# Fitting a minibinder to a CopG family regulator

A phenylalanine sits on one of the target's helices, its greasy ring flanked by charged glutamates. What should a binder offer such a mixed surface? The target is a CopG family transcriptional regulator from Candidatus Thermoplasmatota, possibly just one domain of it, and the binder is a helical miniprotein of 63 residues.

Target sequence: MGRKKDKTNEYNQLSPEELHTHIRKNISIPKYMDAFLYEQNISLSKLVQNAIITRMEEEKETIIKKDVHKEIQDKKARKRLQEERKKNPEFENELKRAKHVLTAYFNAFDDNDTDALHRRKQLMLKEFPEMYVDVLKFEEWYEKNQLRYQRMKNHYDNPIERLIRIKNMFASTTPP

Starting binder: MEMSSEEIKEFIYQLFSALSSMSSEEARKVFKRAMKEAKKKGMSPEEAKKLKRRYKIRVLLLA

All structures and outcomes here come from computation, and none from experiment. Each mutant is compared with the parent sequence, meaning the best design so far. Residues numbered up to 63 are the binder's, and all higher numbers are the target's.

## 1. R53M

R53, in binder helix 3, lies against the target's F91 and forms salt bridges with E90 and E94. Is the R53M mutant predicted to bind more strongly than the parent sequence, or more weakly?

Prediction: More strongly, and it becomes the parent sequence. M53 touches the same residues without the salt bridges. Exposed ion pairs often contribute little, and methionine probably makes a better cover for the F91 ring.

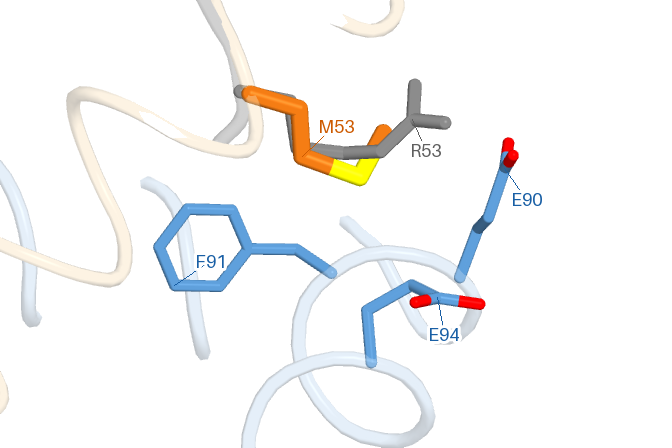
R53M beside the target's E90, F91 and E94, with the old side chain gray, the new one orange and target residues blue. In every panel, a dashed line is a polar contact in that particular model; the text goes by what most predictions agree on, which may be fewer bonds.

## 2. S24P

S24, early in helix 2, makes a hydrogen bond to the target's D74. Does S24P undermine what the parent sequence does well?

Prediction: No, it builds on it, and the edit is kept. P24 has no lasting contact with the target, so its contacts do not explain the gain. Proline often suits the first turn of a helix and may steady the binder there.

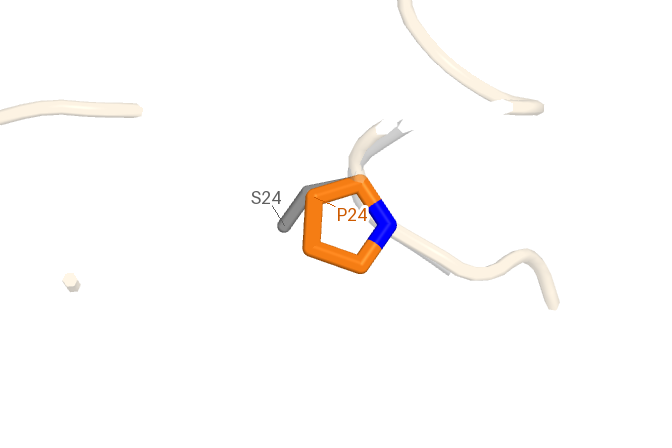
S24P, with the old binder laid onto the new pose and no target residue near enough to draw.

## 3. Y13L

Y13, in helix 1, rests against the target's Y132 and V133. Would Y13L be expected to hurt how the binder sticks?

Prediction: No, it should help, and it joins the parent sequence. L13 meets L125 and P129 instead, while in helix 3, K56 and V59 gain contact with L81, and L60 with F91. A compact hydrophobic side chain may let both helices settle better.

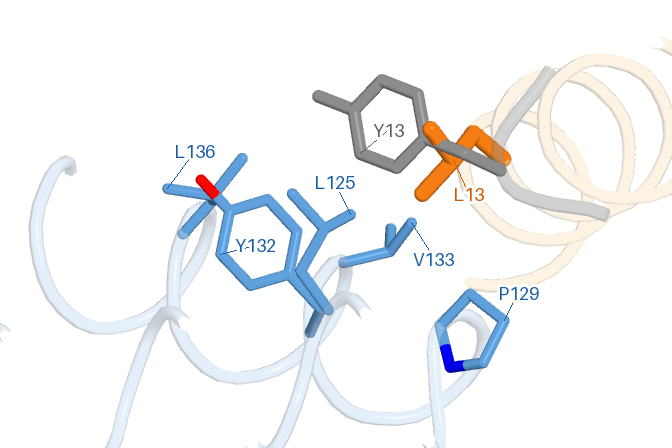
Y13L with the target's L125, P129, Y132 and V133.

## 4. R54N

R54, in helix 3, pairs with the target's E94 and E130, hydrogen-bonds to the E127 backbone and touches F128, with the like-charged R97 nearby. We want a binder at least as good as the parent sequence. Does R54N clear that bar?

Prediction: No, it falls short, so R54 stays. N54 reaches only E130, and L61 loses M131. The cost may lie in the lost bridge to E94 or in how asparagine sits in this helix, rather than in a strict need for arginine.

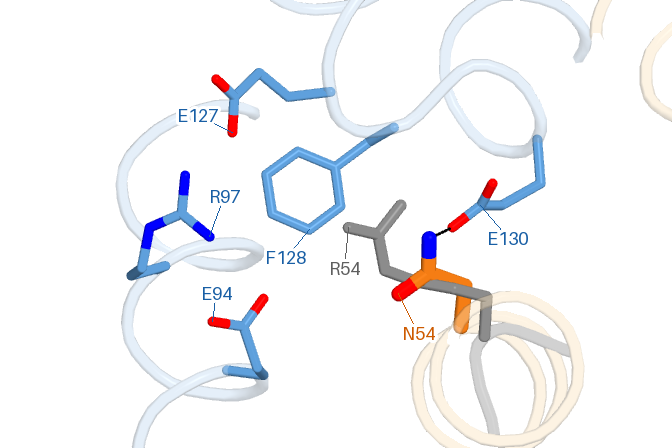
R54N among the target's E94, R97, E127, F128 and E130.

## 5. S17I+L60D+L61D

S17, in helix 1, grazes the target's V133 and K137. In helix 3, L60 touches R78, L81, F91 and L95, while L61 nestles among L95, A98, K99, L102, M131 and I160. Does S17I+L60D+L61D give a stronger predicted binder, or a weaker one?

Prediction: A far weaker one, and it is dropped. No reliable binding arrangement emerges. Burying aspartates against hydrophobic side chains, away from water, is the likely trouble, though no edit is tested alone.

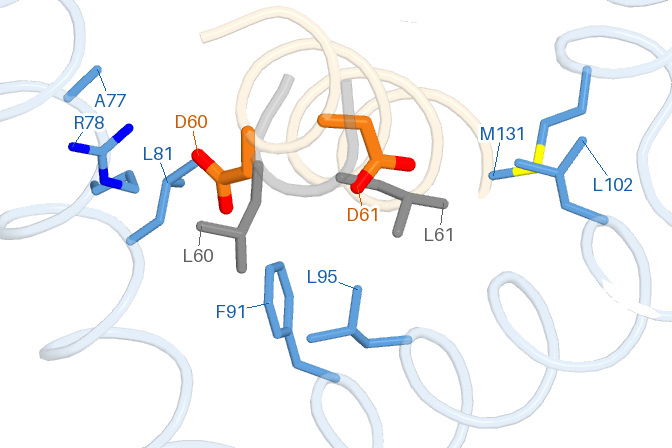
L60D and L61D laid onto the earlier design's pose, near the target's L81, F91, L95, L102 and M131.

## 6. M53K+I57V+L60Y

These helix 3 residues all touch the target's F91. M53 also meets E90 and E94, I57 meets E94 and L95, and L60 meets R78, L81 and L95. Does M53K+I57V+L60Y undermine the parent sequence's predicted fit?

Prediction: Yes, it does, and the edits are discarded. K53 pairs with E90 but leaves F91, V57 keeps isoleucine's partners, and Y60 trades R78 for R85. Thinner cover over F91 or crowding by tyrosine could each be responsible.

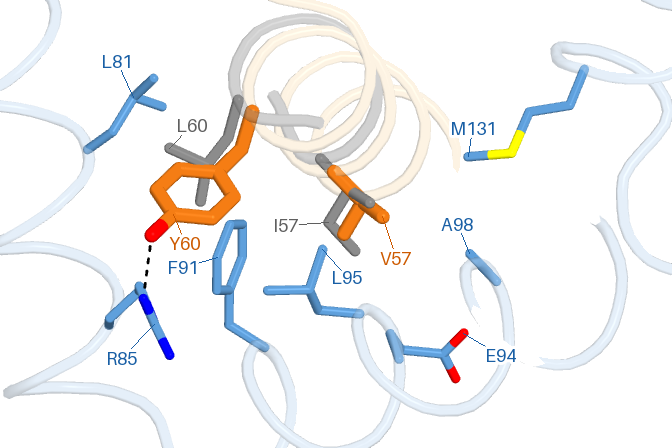
L60Y and I57V with the target's L81, R85, F91, E94 and L95.

## 7. A63K

A63, the binder's last residue, only brushes the target's K70, D74, R78 and I164. Would A63K hurt the modelled binding?

Prediction: Yes, it is expected to hurt, so alanine remains. K63 makes only glancing contact with R78 and I164. The contacts say little, although positive charge near R78 may be unwelcome.

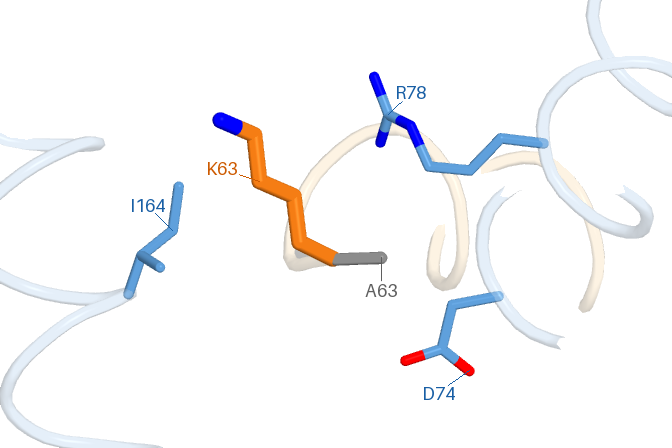
A63K near the target's D74, R78 and I164.

## 8. I12L+R58E+L61K

I12, in helix 1, lies on the target's P129 and E130. R58, in helix 3, pairs with D134 close to K167, and L61 fills the hydrophobic pocket around L95, L102 and M131. Is I12L+R58E+L61K at least a match for the parent sequence?

Prediction: No, it falls far short and is set aside. The model cannot place this binder with any certainty. Lysine would bring charge into the pocket, and glutamate would face the acidic D134. Either or both could be to blame.

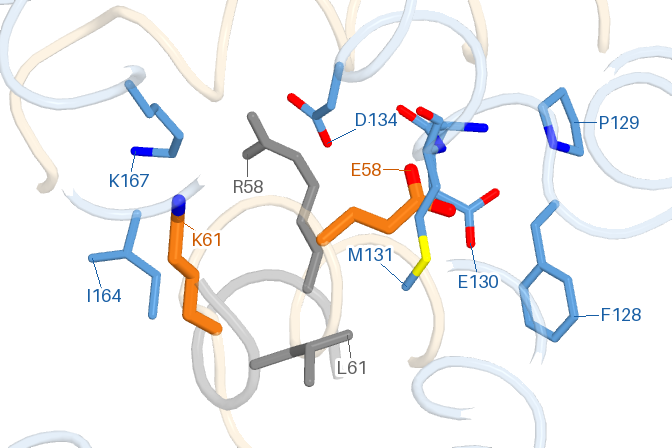
L61K and R58E laid onto the earlier design's pose, near the target's E130, M131, D134 and K167.

## 9. F16L

F16, in helix 1, lies across the target's E130 and V133. Which better describes the F16L mutant in the model, a stronger binder or a weaker one?

Prediction: A much weaker one, so F16 stays. L16 keeps E130 but no longer reaches V133. So large a loss from a single edit suggests that the ring's size and flat shape matter, perhaps also for the binder's own packing.

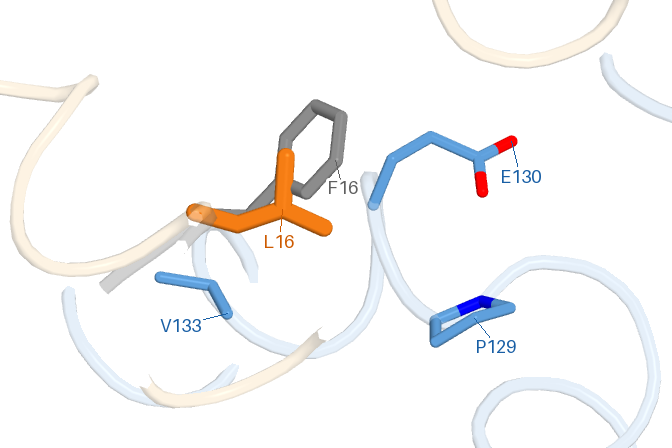
F16L with the target's P129, E130 and V133.

## 10. K9Y

K9, in helix 1, just skims the target's L125 and P129. Does K9Y undermine what the parent sequence already does well?

Prediction: Yes, it undermines it, and the edit is left behind. Y9 lies against K126 and P129 and hydrogen-bonds to the K126 backbone. These added contacts leave the loss unexplained, though a rigid ring may sit awkwardly at this edge.

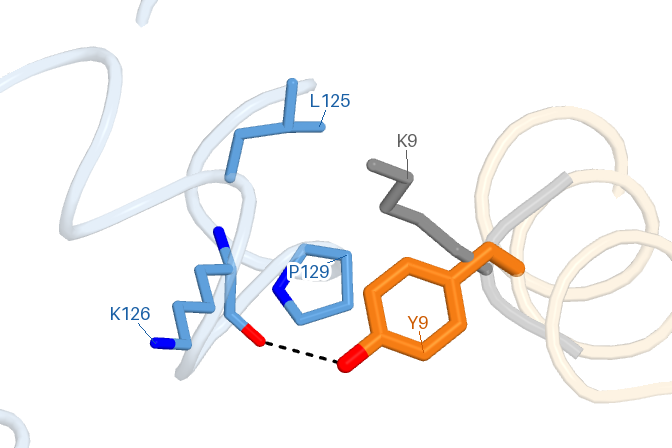
K9Y beside the target's L125, K126 and P129.

## 11. I12N+S20Q+L60W

In helix 1, I12 touches the target's P129 and E130, and S20 touches K137. L60 faces R78, L81, F91 and L95. Would I12N+S20Q+L60W be expected to loosen the binder's hold?

Prediction: Yes, it should, so the parent sequence stands. N12 retains only P129, Q20 adds hydrogen bonds to D134 and the V133 backbone, and W60 extends to Q82 and R85. Tryptophan's bulk or asparagine's polarity may outweigh the extra contacts.

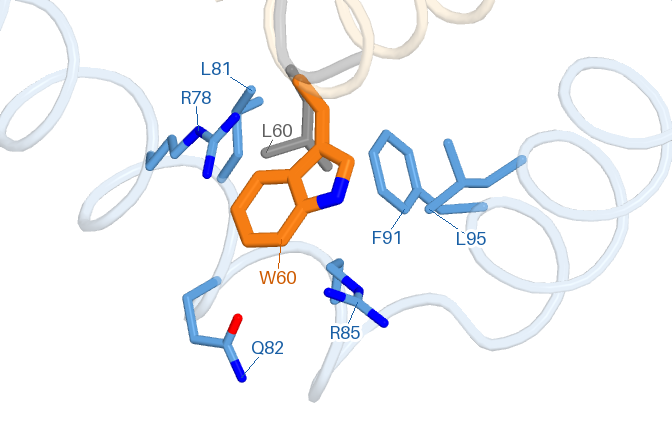
L60W among the target's R78, L81, Q82, R85, F91 and L95.

## 12. I12L+L61F+L62E

I12 rests on the target's P129 and E130, and L61 occupies its pocket between L95 and I160. L62, at the end of helix 3, touches D134, L163 and K167. We need to equal the parent sequence or better it. Does I12L+L61F+L62E manage that?

Prediction: No, it misses by a wide margin and is dropped. The binder shifts, leaving F61 against I160, E161 and I164, and E62 without a stable partner. L12 keeps only P129. An oversized ring at 61 and a charge at 62 are both plausible causes.

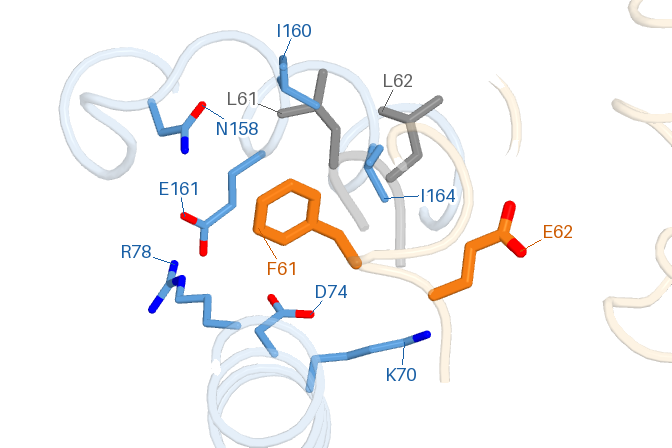
L61F and L62E, with the old binder laid onto the new pose, near the target's I160, E161 and I164.

## 13. L62M

L62 sits against the target's L163 and the charged D134 and K167. Is the L62M mutant expected to bind more strongly than the parent sequence, or more weakly?

Prediction: More weakly, so leucine is retained. M62 has the same partners, which leaves the cause unclear. Branched leucine may fill this space more snugly than flexible methionine.

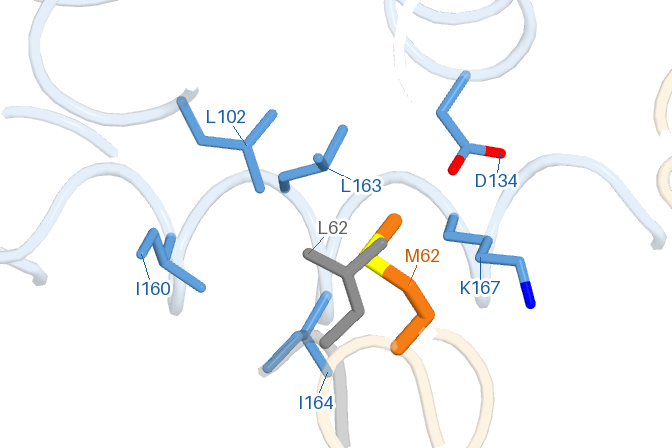
L62M with the target's D134, L163 and K167.

## 14. F16W

F16 spans the target's E130 and V133. Does F16W undermine the predicted fit?

Prediction: Yes, and it is not kept, though the loss is smaller than with leucine. W16 holds both contacts, but K56 and V59 lose L81, and L60 loses L95. The position seems to favor an aromatic ring, with phenylalanine's size fitting best.

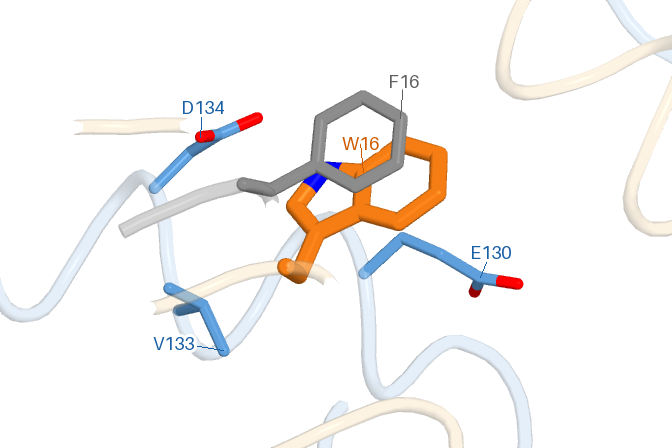
F16W beside the target's E130, V133 and D134.

## 15. R58I

R58 forms a salt bridge with the target's D134 while lying near the positive K167. Would R58I hurt the computed binding?

Prediction: No, it likely has no real effect, and the parent sequence stays. I58 lies against E130 and M131, and the binder's K49 gains a salt bridge with E90. New packing and relief from K167 may offset the lost ion pair.

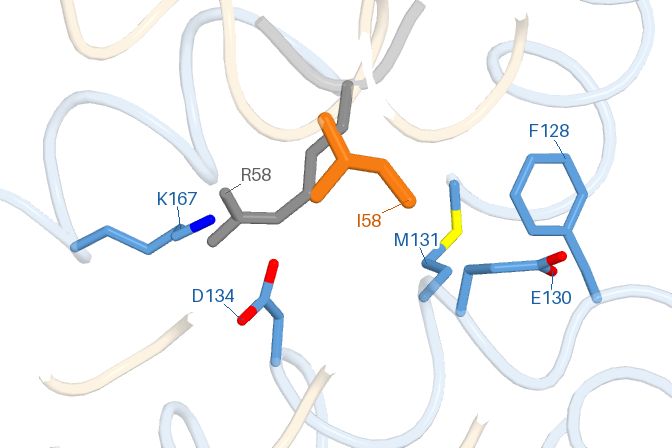
R58I with the target's E130, M131, D134 and K167.

## 16. R58K

Again we start from R58, between the target's acidic D134 and basic K167. Does R58K meet the standard set by the parent sequence?

Prediction: Yes, it matches it, without replacing it. K58 keeps the D134 salt bridge and hydrogen-bonds to the E130 backbone. Since arginine, lysine and isoleucine fare alike, this position appears fairly tolerant.

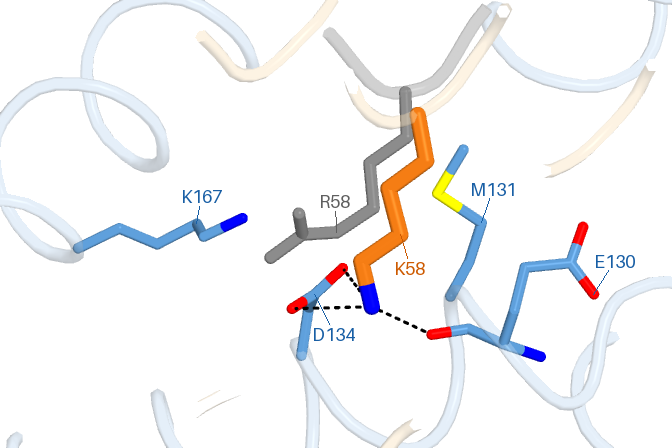
R58K near the target's E130, M131, D134 and K167.

## 17. L13Q+R54S+L60M

L13 touches the target's L125 and P129, R54 engages E94, E127, F128 and E130, and L60 meets R78, L81, F91 and L95. Is L13Q+R54S+L60M a stronger predicted binder, or a weaker one?

Prediction: A far weaker one, and it is discarded. Q13 only brushes V133, S54 keeps just E130, and M60 retains all but R78. Losing the hydrophobic contact at 13 is a reasonable suspect, but the effects cannot be separated.

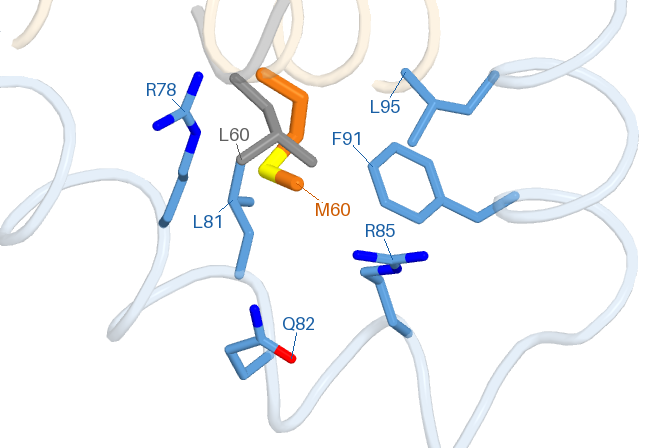
L60M with the target's R78, L81, F91 and L95.

## 18. K9M+K56L+L60A

K9 lightly touches the target's L125 and P129. K56, in helix 3, lies along L81 and F91 and pairs with E84, while L60 meets R78, L81, F91 and L95. Does K9M+K56L+L60A undermine what the parent sequence does well?

Prediction: No, it builds on it and becomes the new parent sequence. M9 settles on P129, L56 covers L81, E84 and F91, and A60 still meets L81, F91 and L95. The binder's K52 takes over the E84 salt bridge, and its E25 pairs with R80. More hydrophobic surface at 9 and 56, with less bulk at 60, may allow a closer fit, but the credit belongs to the set.

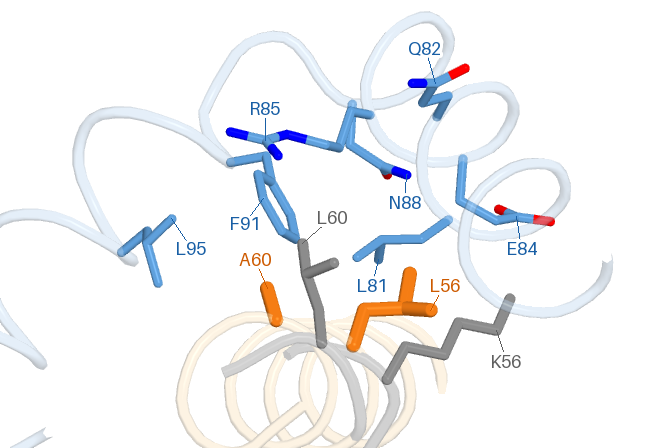
L60A and K56L with the target's L81, E84, F91 and L95.

## 19. R54G

In the current parent sequence, R54 pairs with the target's E130, touches P129 and hydrogen-bonds to the E127 backbone. Would R54G be expected to hurt how the binder sticks?

Prediction: No, there is likely no real effect, and R54 is retained. G54 scarcely reaches E130, while M9 gains L125, M53 gains E90 and L61 gains A98. These contacts may compensate. R54 also no longer bridges to E94 in this parent sequence, so there may be less to lose than with R54N.

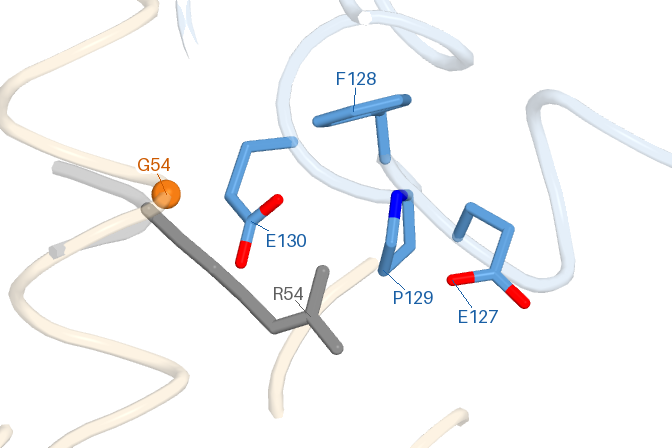
R54G near the target's E127, F128, P129 and E130.

## What this target wants

The best design carries K9M+Y13L+S24P+R53M+K56L+L60A. It is predicted to bind far better than the starting design, and its interface is modelled with confidence.

Final binder: MEMSSEEIMEFILQLFSALSSMSPEEARKVFKRAMKEAKKKGMSPEEAKKLKMRYLIRVALLA

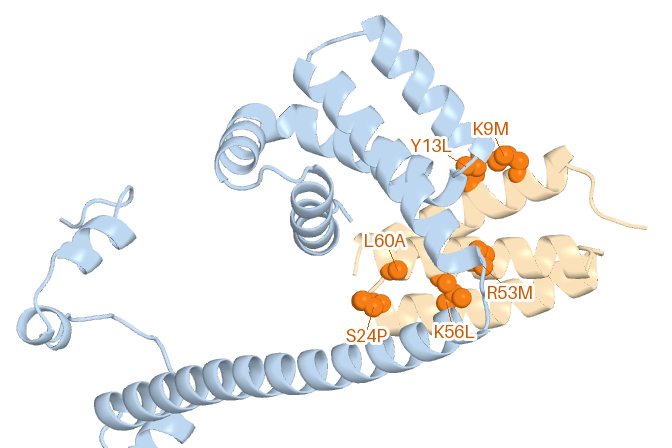
The whole final complex, with the target pale blue, the binder pale orange and the side chains that differ from the start as orange spheres.

The predictions favor a hydrophobic face on binder helix 3. M53, L56, I57 and A60 surround the target's F91 and reach its neighbors L81 and L95. L61 fills the pocket lined by L95, L102, M131 and I160, and L62 rests against L163. Methionine at 53 and leucine at 62 have support from single edits, whereas the preferences at 56, 57, 60 and 61 are inferred from combinations.

On helix 1, they favor phenylalanine at 16 against the target's E130, and aliphatic side chains around P129: leucine at 13 and, less certainly, methionine at 9 and isoleucine at 12. Proline at 24 helps without steady contact. The salt bridges from 54 and 58 appear negotiable, depending on the replacement and its surroundings.

The predictions argue against charge at 60 through 63 and large rings at 9, 60 and 61, although the evidence at 60 through 62 comes from combined edits. Above all, they favor well-sized hydrophobic side chains on the target's greasy patches over simply adding bulk or polar contacts.